The target is a bacterial protein containing an antitoxin SocA-like Panacea domain, and the binder is a 72-residue minibinder.

Target sequence: MYAATTISRHIVDYCSRTNQPISNLKLQKVLYFLWIDYYKQTGKYLFNDVFSAWQFGPVIPEVYYEFCAYGGMPIDCLYDPQQIDQEDQEIISSILKKYLPITVSKLVNLTHLPNHPWDDIFNTKHSPRGTIPFDLIIRKECIV

Starting binder: SLLDKTITAEELLQVLSDDPEMNQYLVDFFRENGLKPGDTISVEEIEKYFEENGMAESTFKTLMDKLRKYFQ

The two are predicted to dock like this:
């Protein structure tokens, strides 16, 4: 299990080196779907940093604030290799290839689907920026 | 009416400069659609984009209130 900041810097570095730097908003959506798919494949938590139900979908606040100086601009940071096990790097790479080509607007729409975790917190419970518990994410996204 | 109005991409970002989340979303929208700072978009087109992408009603109301202020 890693810190979400470790995973986010790995993603940012990958996107920068492939000349397709990622925006903060897209990074947050990619982290959400990466967490889900990693759990579905391994039964393990990729990180235990909790998602918050922000206006445009789930956000890890610590990761958001790390990159907020970029505003909406692509994050062109480069990092030394993050300490991620080789097996997990391969799983993460496979999942990233699935989600990085998807537009941010489509990713946000997917997080906003009725009766999905974000919708339950933000709309049904009227709790903007409220915590999205992992057990809710597992129940709604992983046990389909 | 407000829906008849047009705004440049740059002006829209200025209108939304005090709402970082919406501003960031629109920057991604402009990039995804190839909109340059001087390109215009109608308020109706912005509304359709938000509706088609499942934006919360409260988010839409916030946007429309800011646009009403801009156009007086």
């Amino acid at each position: 299990m890693y810190a979400a900041t470790t995973i986010s810097r790995h993603i940012v570095d990958y996107c920068s080196r492939t000349n397709q730097p990622i925006s903060n908003l897209k990074l947050q959506k990619v982290l959400y779907f990466l967490w889900i798919d990693y759990y579905k494949q391994t039964g393990k938590y990729l990180f235990n940093d909790v998602f918050s139900a922000w206006q445009f979908g789930p956000v890890i606040p610590e990761v958001y604030y790390e990159f907020c100086a970029y505003g909406g601009m692509p994050i062109d940071c480069l990092y030394d290799p993050q300490q991620i096990d080789q097996e997990d790097q391969e799983i993460i790479s496979s999942i990233l290839k699935k989600y990085l080509p998807i537009t941010v607007s489509k990713l946000v729409n997917l997080t906003h689907l009725p009766n999905h975790p974000w919708d339950d917190i933000f709309n049904t419970k009227h709790s903007p920026r409220g915590t999205i518990p992992f057990d809710l994410i597992i129940r709604k996204e992983c046990i389909v | 009416s407000l829906l008849d109005k047009t705004i440049t991409a740059e002006e829209l970002l200025q209108v939304l400069s005090d709402d970082p989340e919406m501003n960031q979303y629109l920057v991604d929208f402009f990039r995804e659609n190839g909109l340059k700072p001087g390109d215009t978009i109608s308020v109706e087109e912005i509304e359709k984009y938000f509706e088609e992408n499942g934006m919360a009603e409260s988010t839409f109301k916030t946007l429309m209130d800011k646009l009403r202020k801009y156009f007086q």

The site combines target loops (W54 to F56, G71 to P74, and R129) with helical surfaces bearing L25, Y64, V104, S105 and F122. The binder faces it mainly with helix 2. Every structure and binding verdict here is a prediction from a modeled interface, with nothing measured. Each mutant is built on the current lead, initially the starting binder, and substitutions always name binder residues.

## Mutant 1

Problem: Would E21R/E52W bind better or worse than the current lead?

Solution: Far worse, by prediction. Binder E21, on helix 2, packs against target W54, Q55 and F56, hydrogen-bonds to the Q55 backbone and forms a salt bridge with R129. Arginine likely brings repulsion instead. Binder E52, on helix 3, has no steady contact to lose. The mutant cannot be placed reliably.

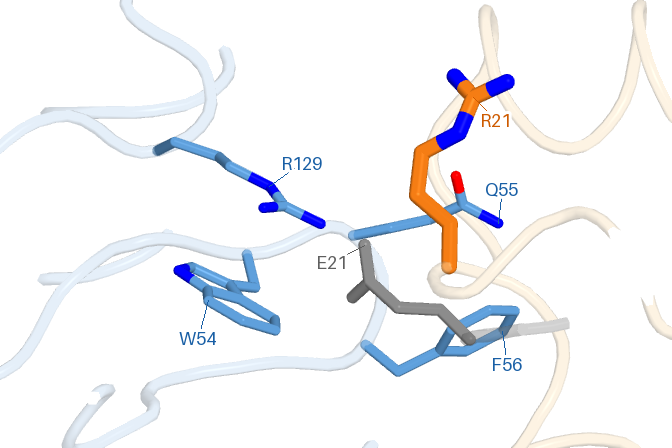
E21R overlaid on the lead's pose, with the old side chain gray, the new one orange, and target W54, Q55, F56 and R129 blue. Dashes in these pictures mark polar contacts in a single prediction; the text follows the consensus of the predictions, so the two can differ.

## Mutant 2

Problem: Does E32Q/Y49R weaken or strengthen the association?

Solution: It greatly weakens predicted binding, leaving the pose uncertain. Binder E32, on helix 2, touches target T103 and hydrogen-bonds to the V104 backbone, while binder Y49, on helix 3, rests on target S105. Losing either the charge or the ring could be responsible.

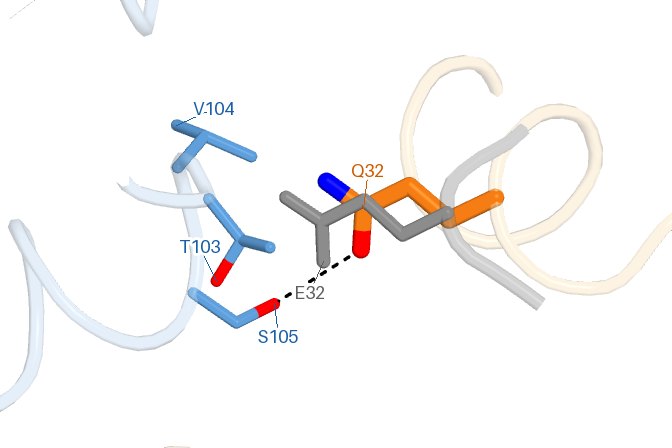
E32Q beside target T103, V104 and S105.

## Mutant 3

Problem: After M22W/R31F, both on helix 2, how well does the binder bind?

Solution: Probably less well, the model says. Tryptophan keeps methionine's contact with target F56. Phenylalanine lies against target M73 and P74 but cannot make arginine's hydrogen bond to the G72 backbone. Binder Q24 also loses its bond to target Y64, and a new one from binder Y25 to target S105 apparently fails to compensate.

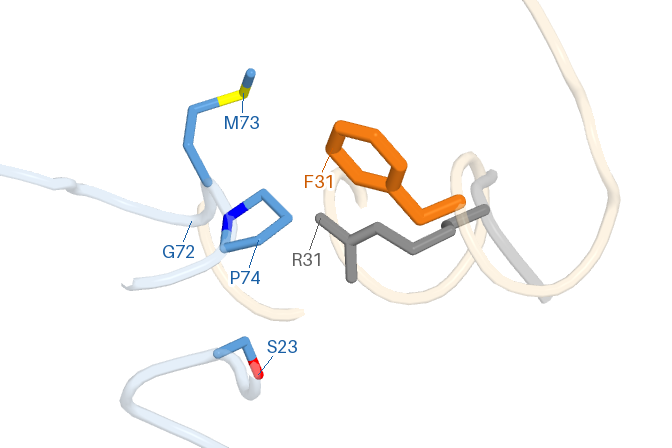
R31F beside target G72, M73 and P74.

## Mutant 4

Problem: Would E32G/N53A be preferred over the current lead?

Solution: No, the lead is predicted to bind better, and the mutant's placement is unclear. Glycine removes the side chain that meets target T103 and V104, and may loosen helix 2. Binder N53, on helix 3, only grazes target S105, K106 and N109, making E32G the likelier cause.

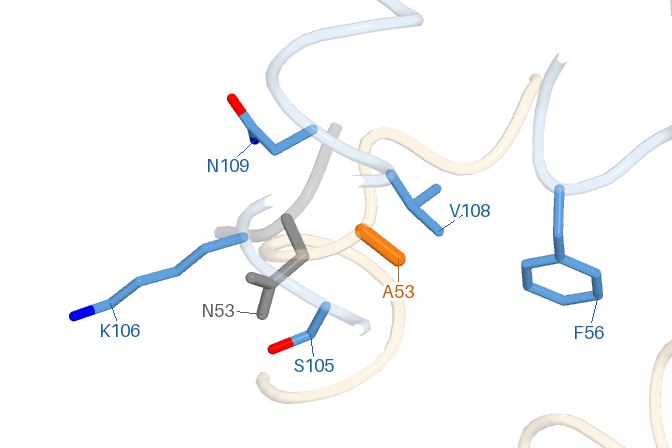
N53A beside target S105, K106 and N109.

## Mutant 5

Problem: True or false: D19L/N53S makes a weaker binder.

Solution: True, it is predicted to be much weaker, with no dependable pose. Binder D19, in a loop, merely brushes target Q55, and binder N53 is also peripheral, so the contacts do not explain the drop.

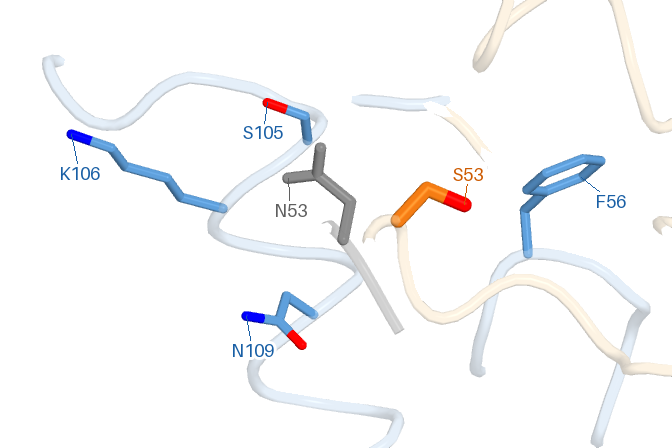
N53S overlaid on the lead's pose, near target S105, K106 and N109.

## Mutant 6

Problem: Is it correct that P20M/N53T outperforms the current lead?

Solution: Correct, as modeled, and it becomes the lead. At the start of helix 2, methionine settles against target Y64, which proline hardly reaches. Threonine now packs on target S105. Binder D19 and the E52 backbone gain hydrogen bonds to target Q55 and N109, respectively, and binder A56 meets target F122. Either substitution could drive this closer fit.

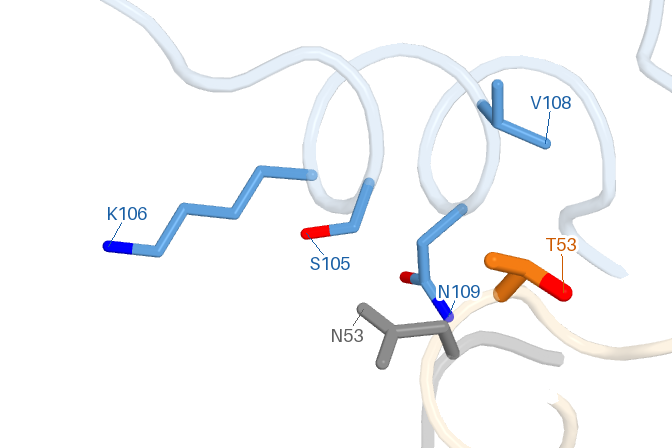
N53T beside target S105, V108 and N109.

## Mutant 7

Problem: Would D19S/Y25M bind better or worse than the current lead?

Solution: Far worse in the prediction, which finds no clear pose. Serine may be too short to keep the bond to target Q55. On helix 2, flexible methionine replaces a flat ring lying against target L25, F56 and S105.

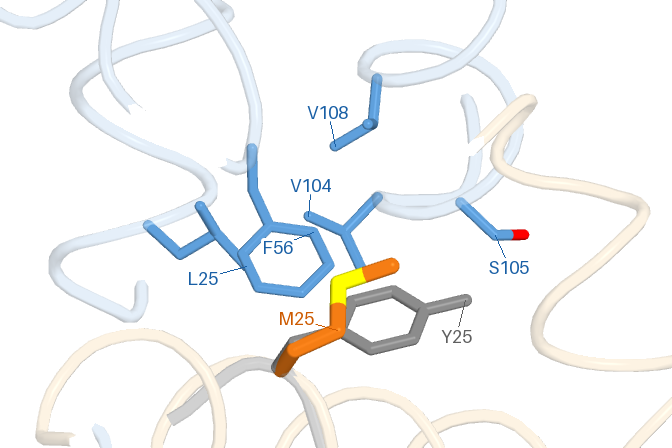
Y25M beside target L25, F56 and S105.

## Mutant 8

Problem: Does M20F/M22L weaken or strengthen the association?

Solution: It sharply weakens the computed association, and the placement becomes unreliable. The binder's methionines 20 and 22 contact target Y64 and F56, respectively. Both replacements are hydrophobic too, so shape may be what matters.

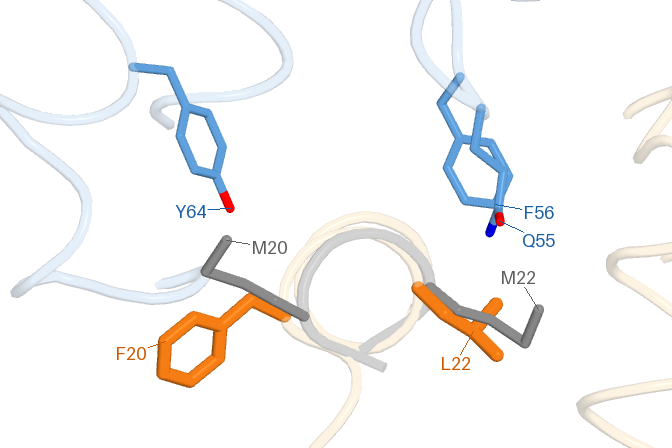
M20F/M22L beside target Q55, F56 and Y64.

## Mutant 9

Problem: After E21L/E52M, how well does the binder bind?

Solution: Probably far less well, with no settled pose in the model. Leucine can neither pair with target R129 nor hydrogen-bond to the Q55 backbone. Binder E52 bonds to target N109 through its backbone, which methionine retains, so suspicion falls on E21L.

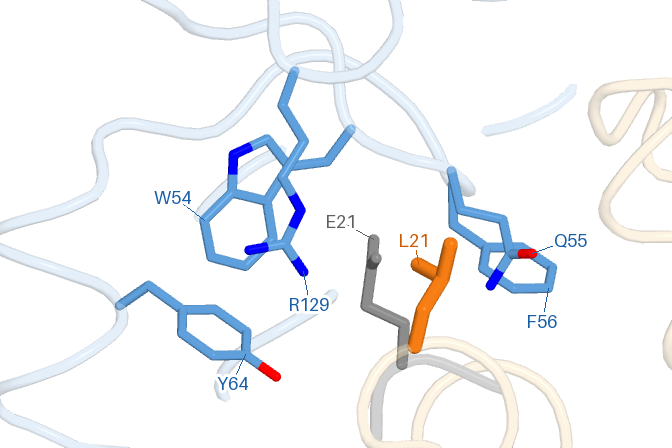
E21L overlaid on the lead's pose, near target W54, Q55, F56 and R129.

## Mutant 10

Problem: Would E21D/Y25T be preferred over the current lead?

Solution: No, predicted binding is much poorer and the pose doubtful. Aspartate keeps the charge but is one carbon shorter, perhaps too short to bridge target Q55 and R129. Threonine offers target L25 and F56 far less surface than tyrosine.

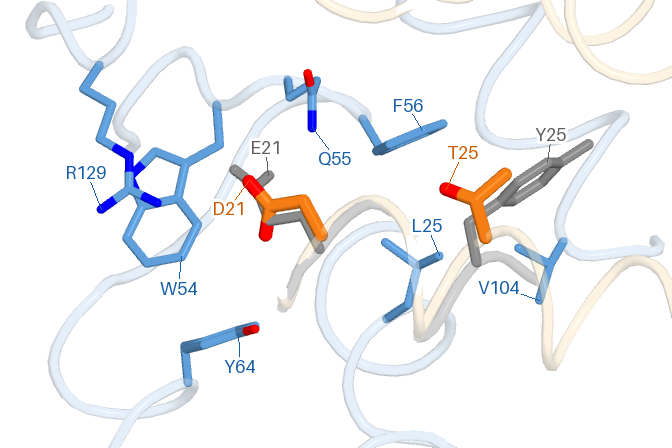
E21D/Y25T overlaid on the lead's pose, near target L25, Q55, F56 and R129.

## Mutant 11

Problem: True or false: E21D/A56V makes a weaker binder.

Solution: True, far weaker by prediction, and without a trustworthy pose. A second loss with aspartate suggests that reach matters, although valine may also crowd target F122, where the binder's loop residue A56 sits.

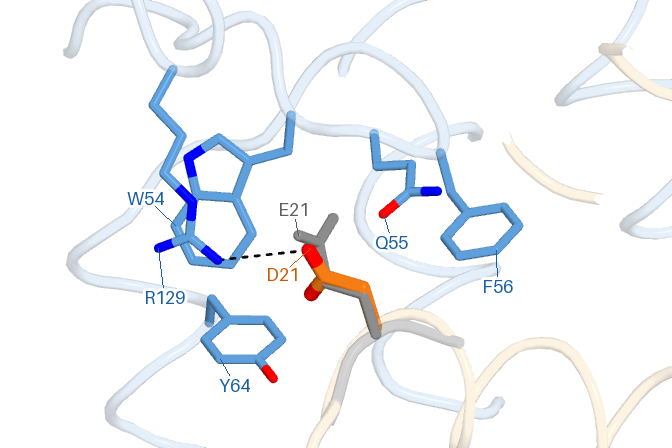
E21D beside target W54, Q55, F56 and R129.

## Mutant 12

Problem: Is it correct that E32S/A56L outperforms the current lead?

Solution: Incorrect; it is predicted to fall far short and cannot be positioned with confidence. Serine probably cannot reach the target's V104 backbone, and leucine may be too large beside target F122.

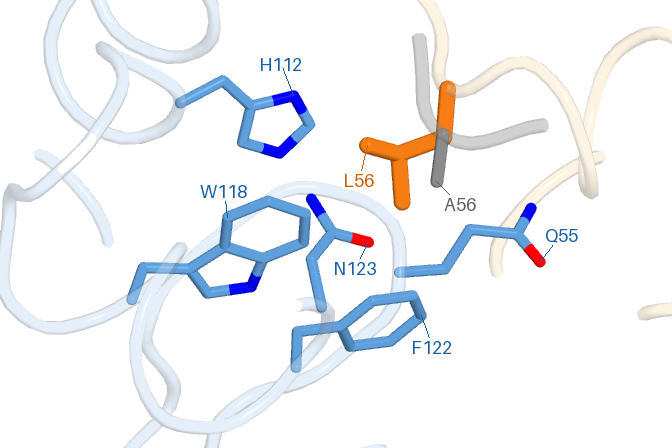
A56L beside target W118, F122 and N123.

## Mutant 13

Problem: Would E32F/A56F bind better or worse than the current lead?

Solution: Far worse as computed, with its placement unresolved. A ring at binder position 32 cannot accept the hydrogen bond from target V104, and one at binder position 56 needs much more room against target F122. Either could be costly.

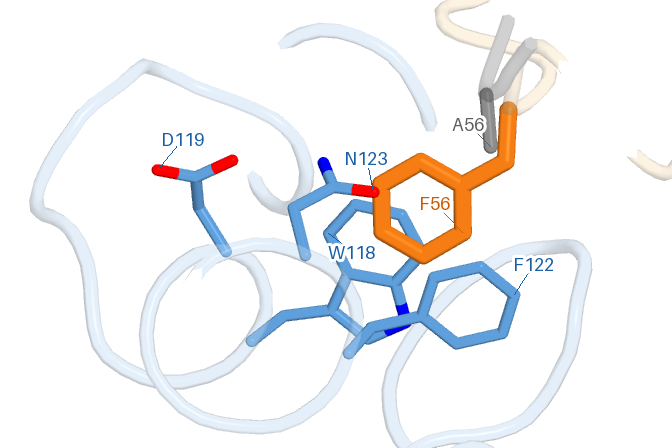
A56F overlaid on the lead's pose, near target W118, F122 and N123.

## Mutant 14

Problem: Does Y25F/T53A weaken or strengthen the association?

Solution: It strengthens predicted binding and becomes the lead. Phenylalanine keeps tyrosine's contacts with target L25, F56 and S105, suggesting that this largely nonpolar patch needs no hydroxyl. Alanine only skims the target helix around S105, while binder E21 gains a hydrogen bond to the target's F56 backbone. The two substitutions' effects cannot be separated.

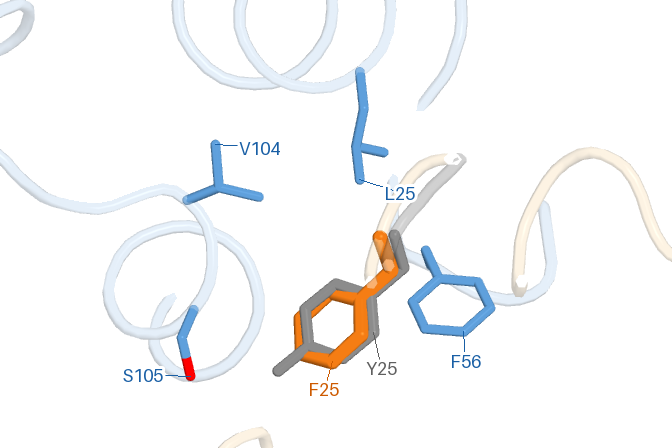
Y25F beside target L25, F56, V104 and S105.

## Mutant 15

Problem: After E32N/A53R, how well does the binder bind?

Solution: Probably much less well, and the model offers no firm pose. Asparagine is shorter than glutamate and neutral, which may undo the bond to target V104. Arginine may not fit where alanine approaches target S105, V108, N109 and H112.

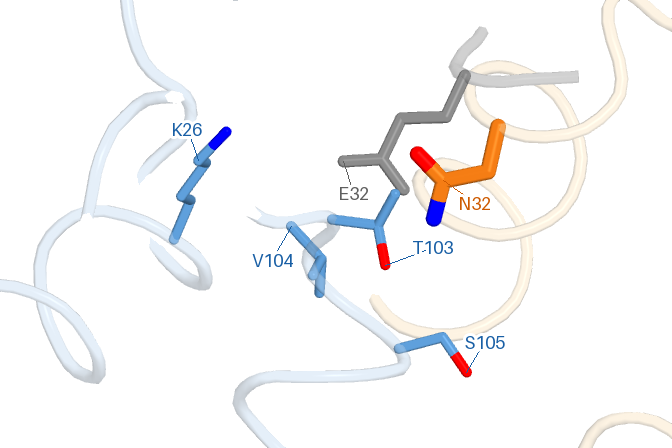
E32N overlaid on the lead's pose, near target T103, V104 and S105.

## Mutant 16

Problem: Would F25T/D28E be preferred over the current lead?

Solution: No, the lead binds better in the model. Threonine still touches target L25 and F56 but loses S105. Glutamate, on helix 2, keeps aspartate's hydrogen bond to target S23 and contact with V104, and adds L25. Binder F29 and E32 gain contacts with target S105, which seemingly cannot make up for the missing ring.

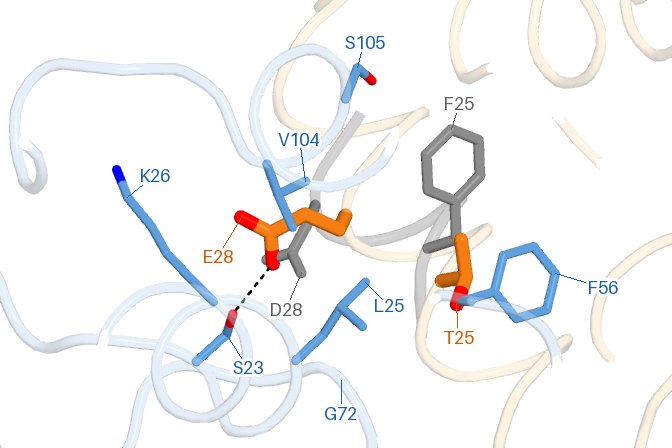
F25T/D28E beside target S23, L25, F56, V104 and S105.

## Mutant 17

Problem: True or false: V27A/M55A makes a weaker binder.

Solution: False; it is predicted to be stronger and becomes the lead. On helix 2, alanine keeps valine's contact with target G72. In the loop, A55 gives up methionine's packing on target F56 and V108 and just brushes H112. Binder E21 loses its bond to the target's F56 backbone. These contacts do not explain the gain, though smaller side chains might ease crowding.

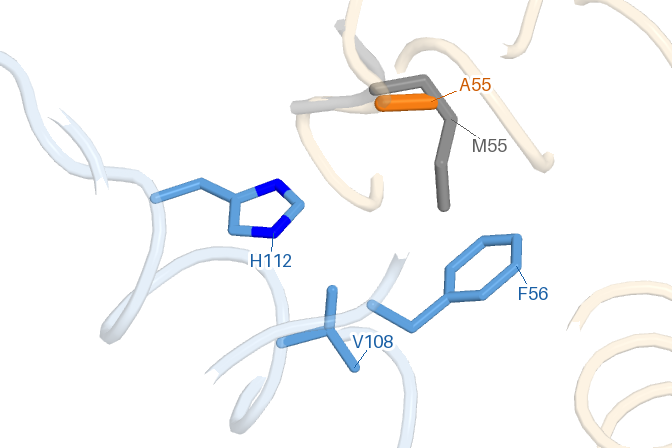
M55A beside target F56, V108 and H112.

## Mutant 18

Problem: Is it correct that I46V/Y49F outperforms the current lead?

Solution: Incorrect; predicted binding is on par, so the lead stays. Binder position 46, on helix 3, has no steady target contact either way. Phenylalanine rests on target S105 as tyrosine does, suggesting that the hydroxyl contributes little.

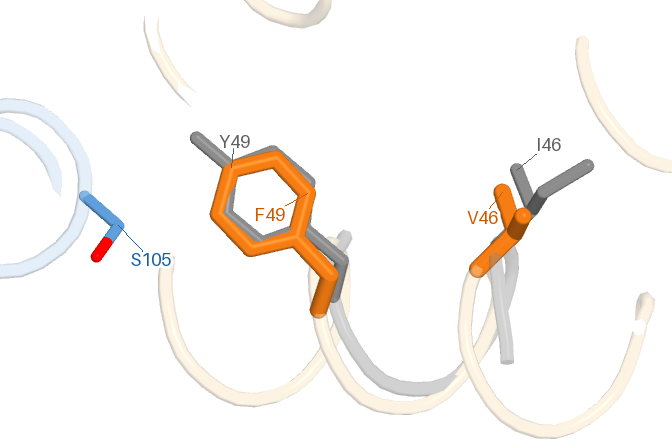
I46V/Y49F with target S105.

## Mutant 19

Problem: Would E21Q/M22F bind better or worse than the current lead?

Solution: Far worse, by prediction, with no reliable pose. Glutamine has glutamate's length but lacks the charge to pair with target R129. Phenylalanine may also fit less well than methionine against target F56.

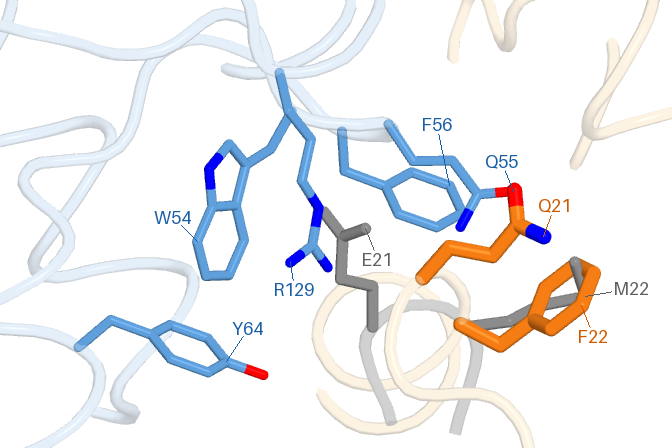
E21Q/M22F overlaid on the lead's pose, near target Q55, F56 and R129.

## What the target wants

The best design is mutant 17, which carries P20M, Y25F, V27A, N53A and M55A and is predicted to bind far better than the starting binder, with a confidently modeled interface.

Final binder: SLLDKTITAEELLQVLSDDMEMNQFLADFFRENGLKPGDTISVEEIEKYFEEAGAAESTFKTLMDKLRKYFQ

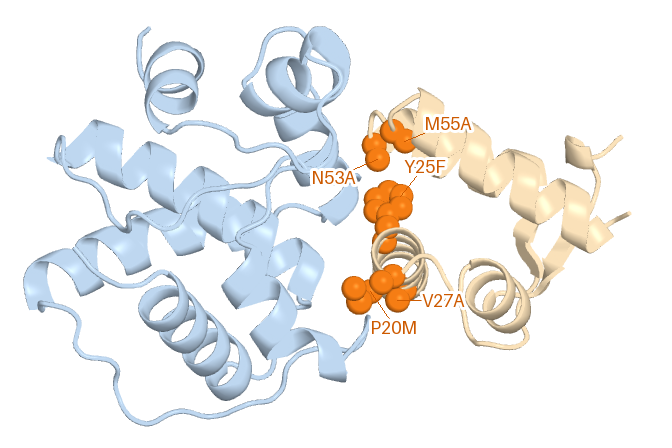
The final complex, with the target pale blue, the binder pale orange and the changed side chains as orange spheres.

Because substitutions come in pairs, lessons about single positions are inferences. The predictions favor an interface carried by helix 2, with glutamates at both 21 and 32: one for target Q55 and R129, the other for the V104 backbone. Every mutant replacing either fares worse. Between them, the models favor an aromatic ring at binder position 25 against target L25 and F56. They also favor methionines at 20 and 22 against target Y64 and F56, and retaining the hydrogen bonds of binder D19, Q24, D28 and R31.

Around this core, the predictions favor small residues at binder positions 27, 53, 55 and 56, and accept tyrosine or phenylalanine at 49. They argue against shortening or neutralizing either glutamate, removing the ring at 25, or adding bulk beside target F122.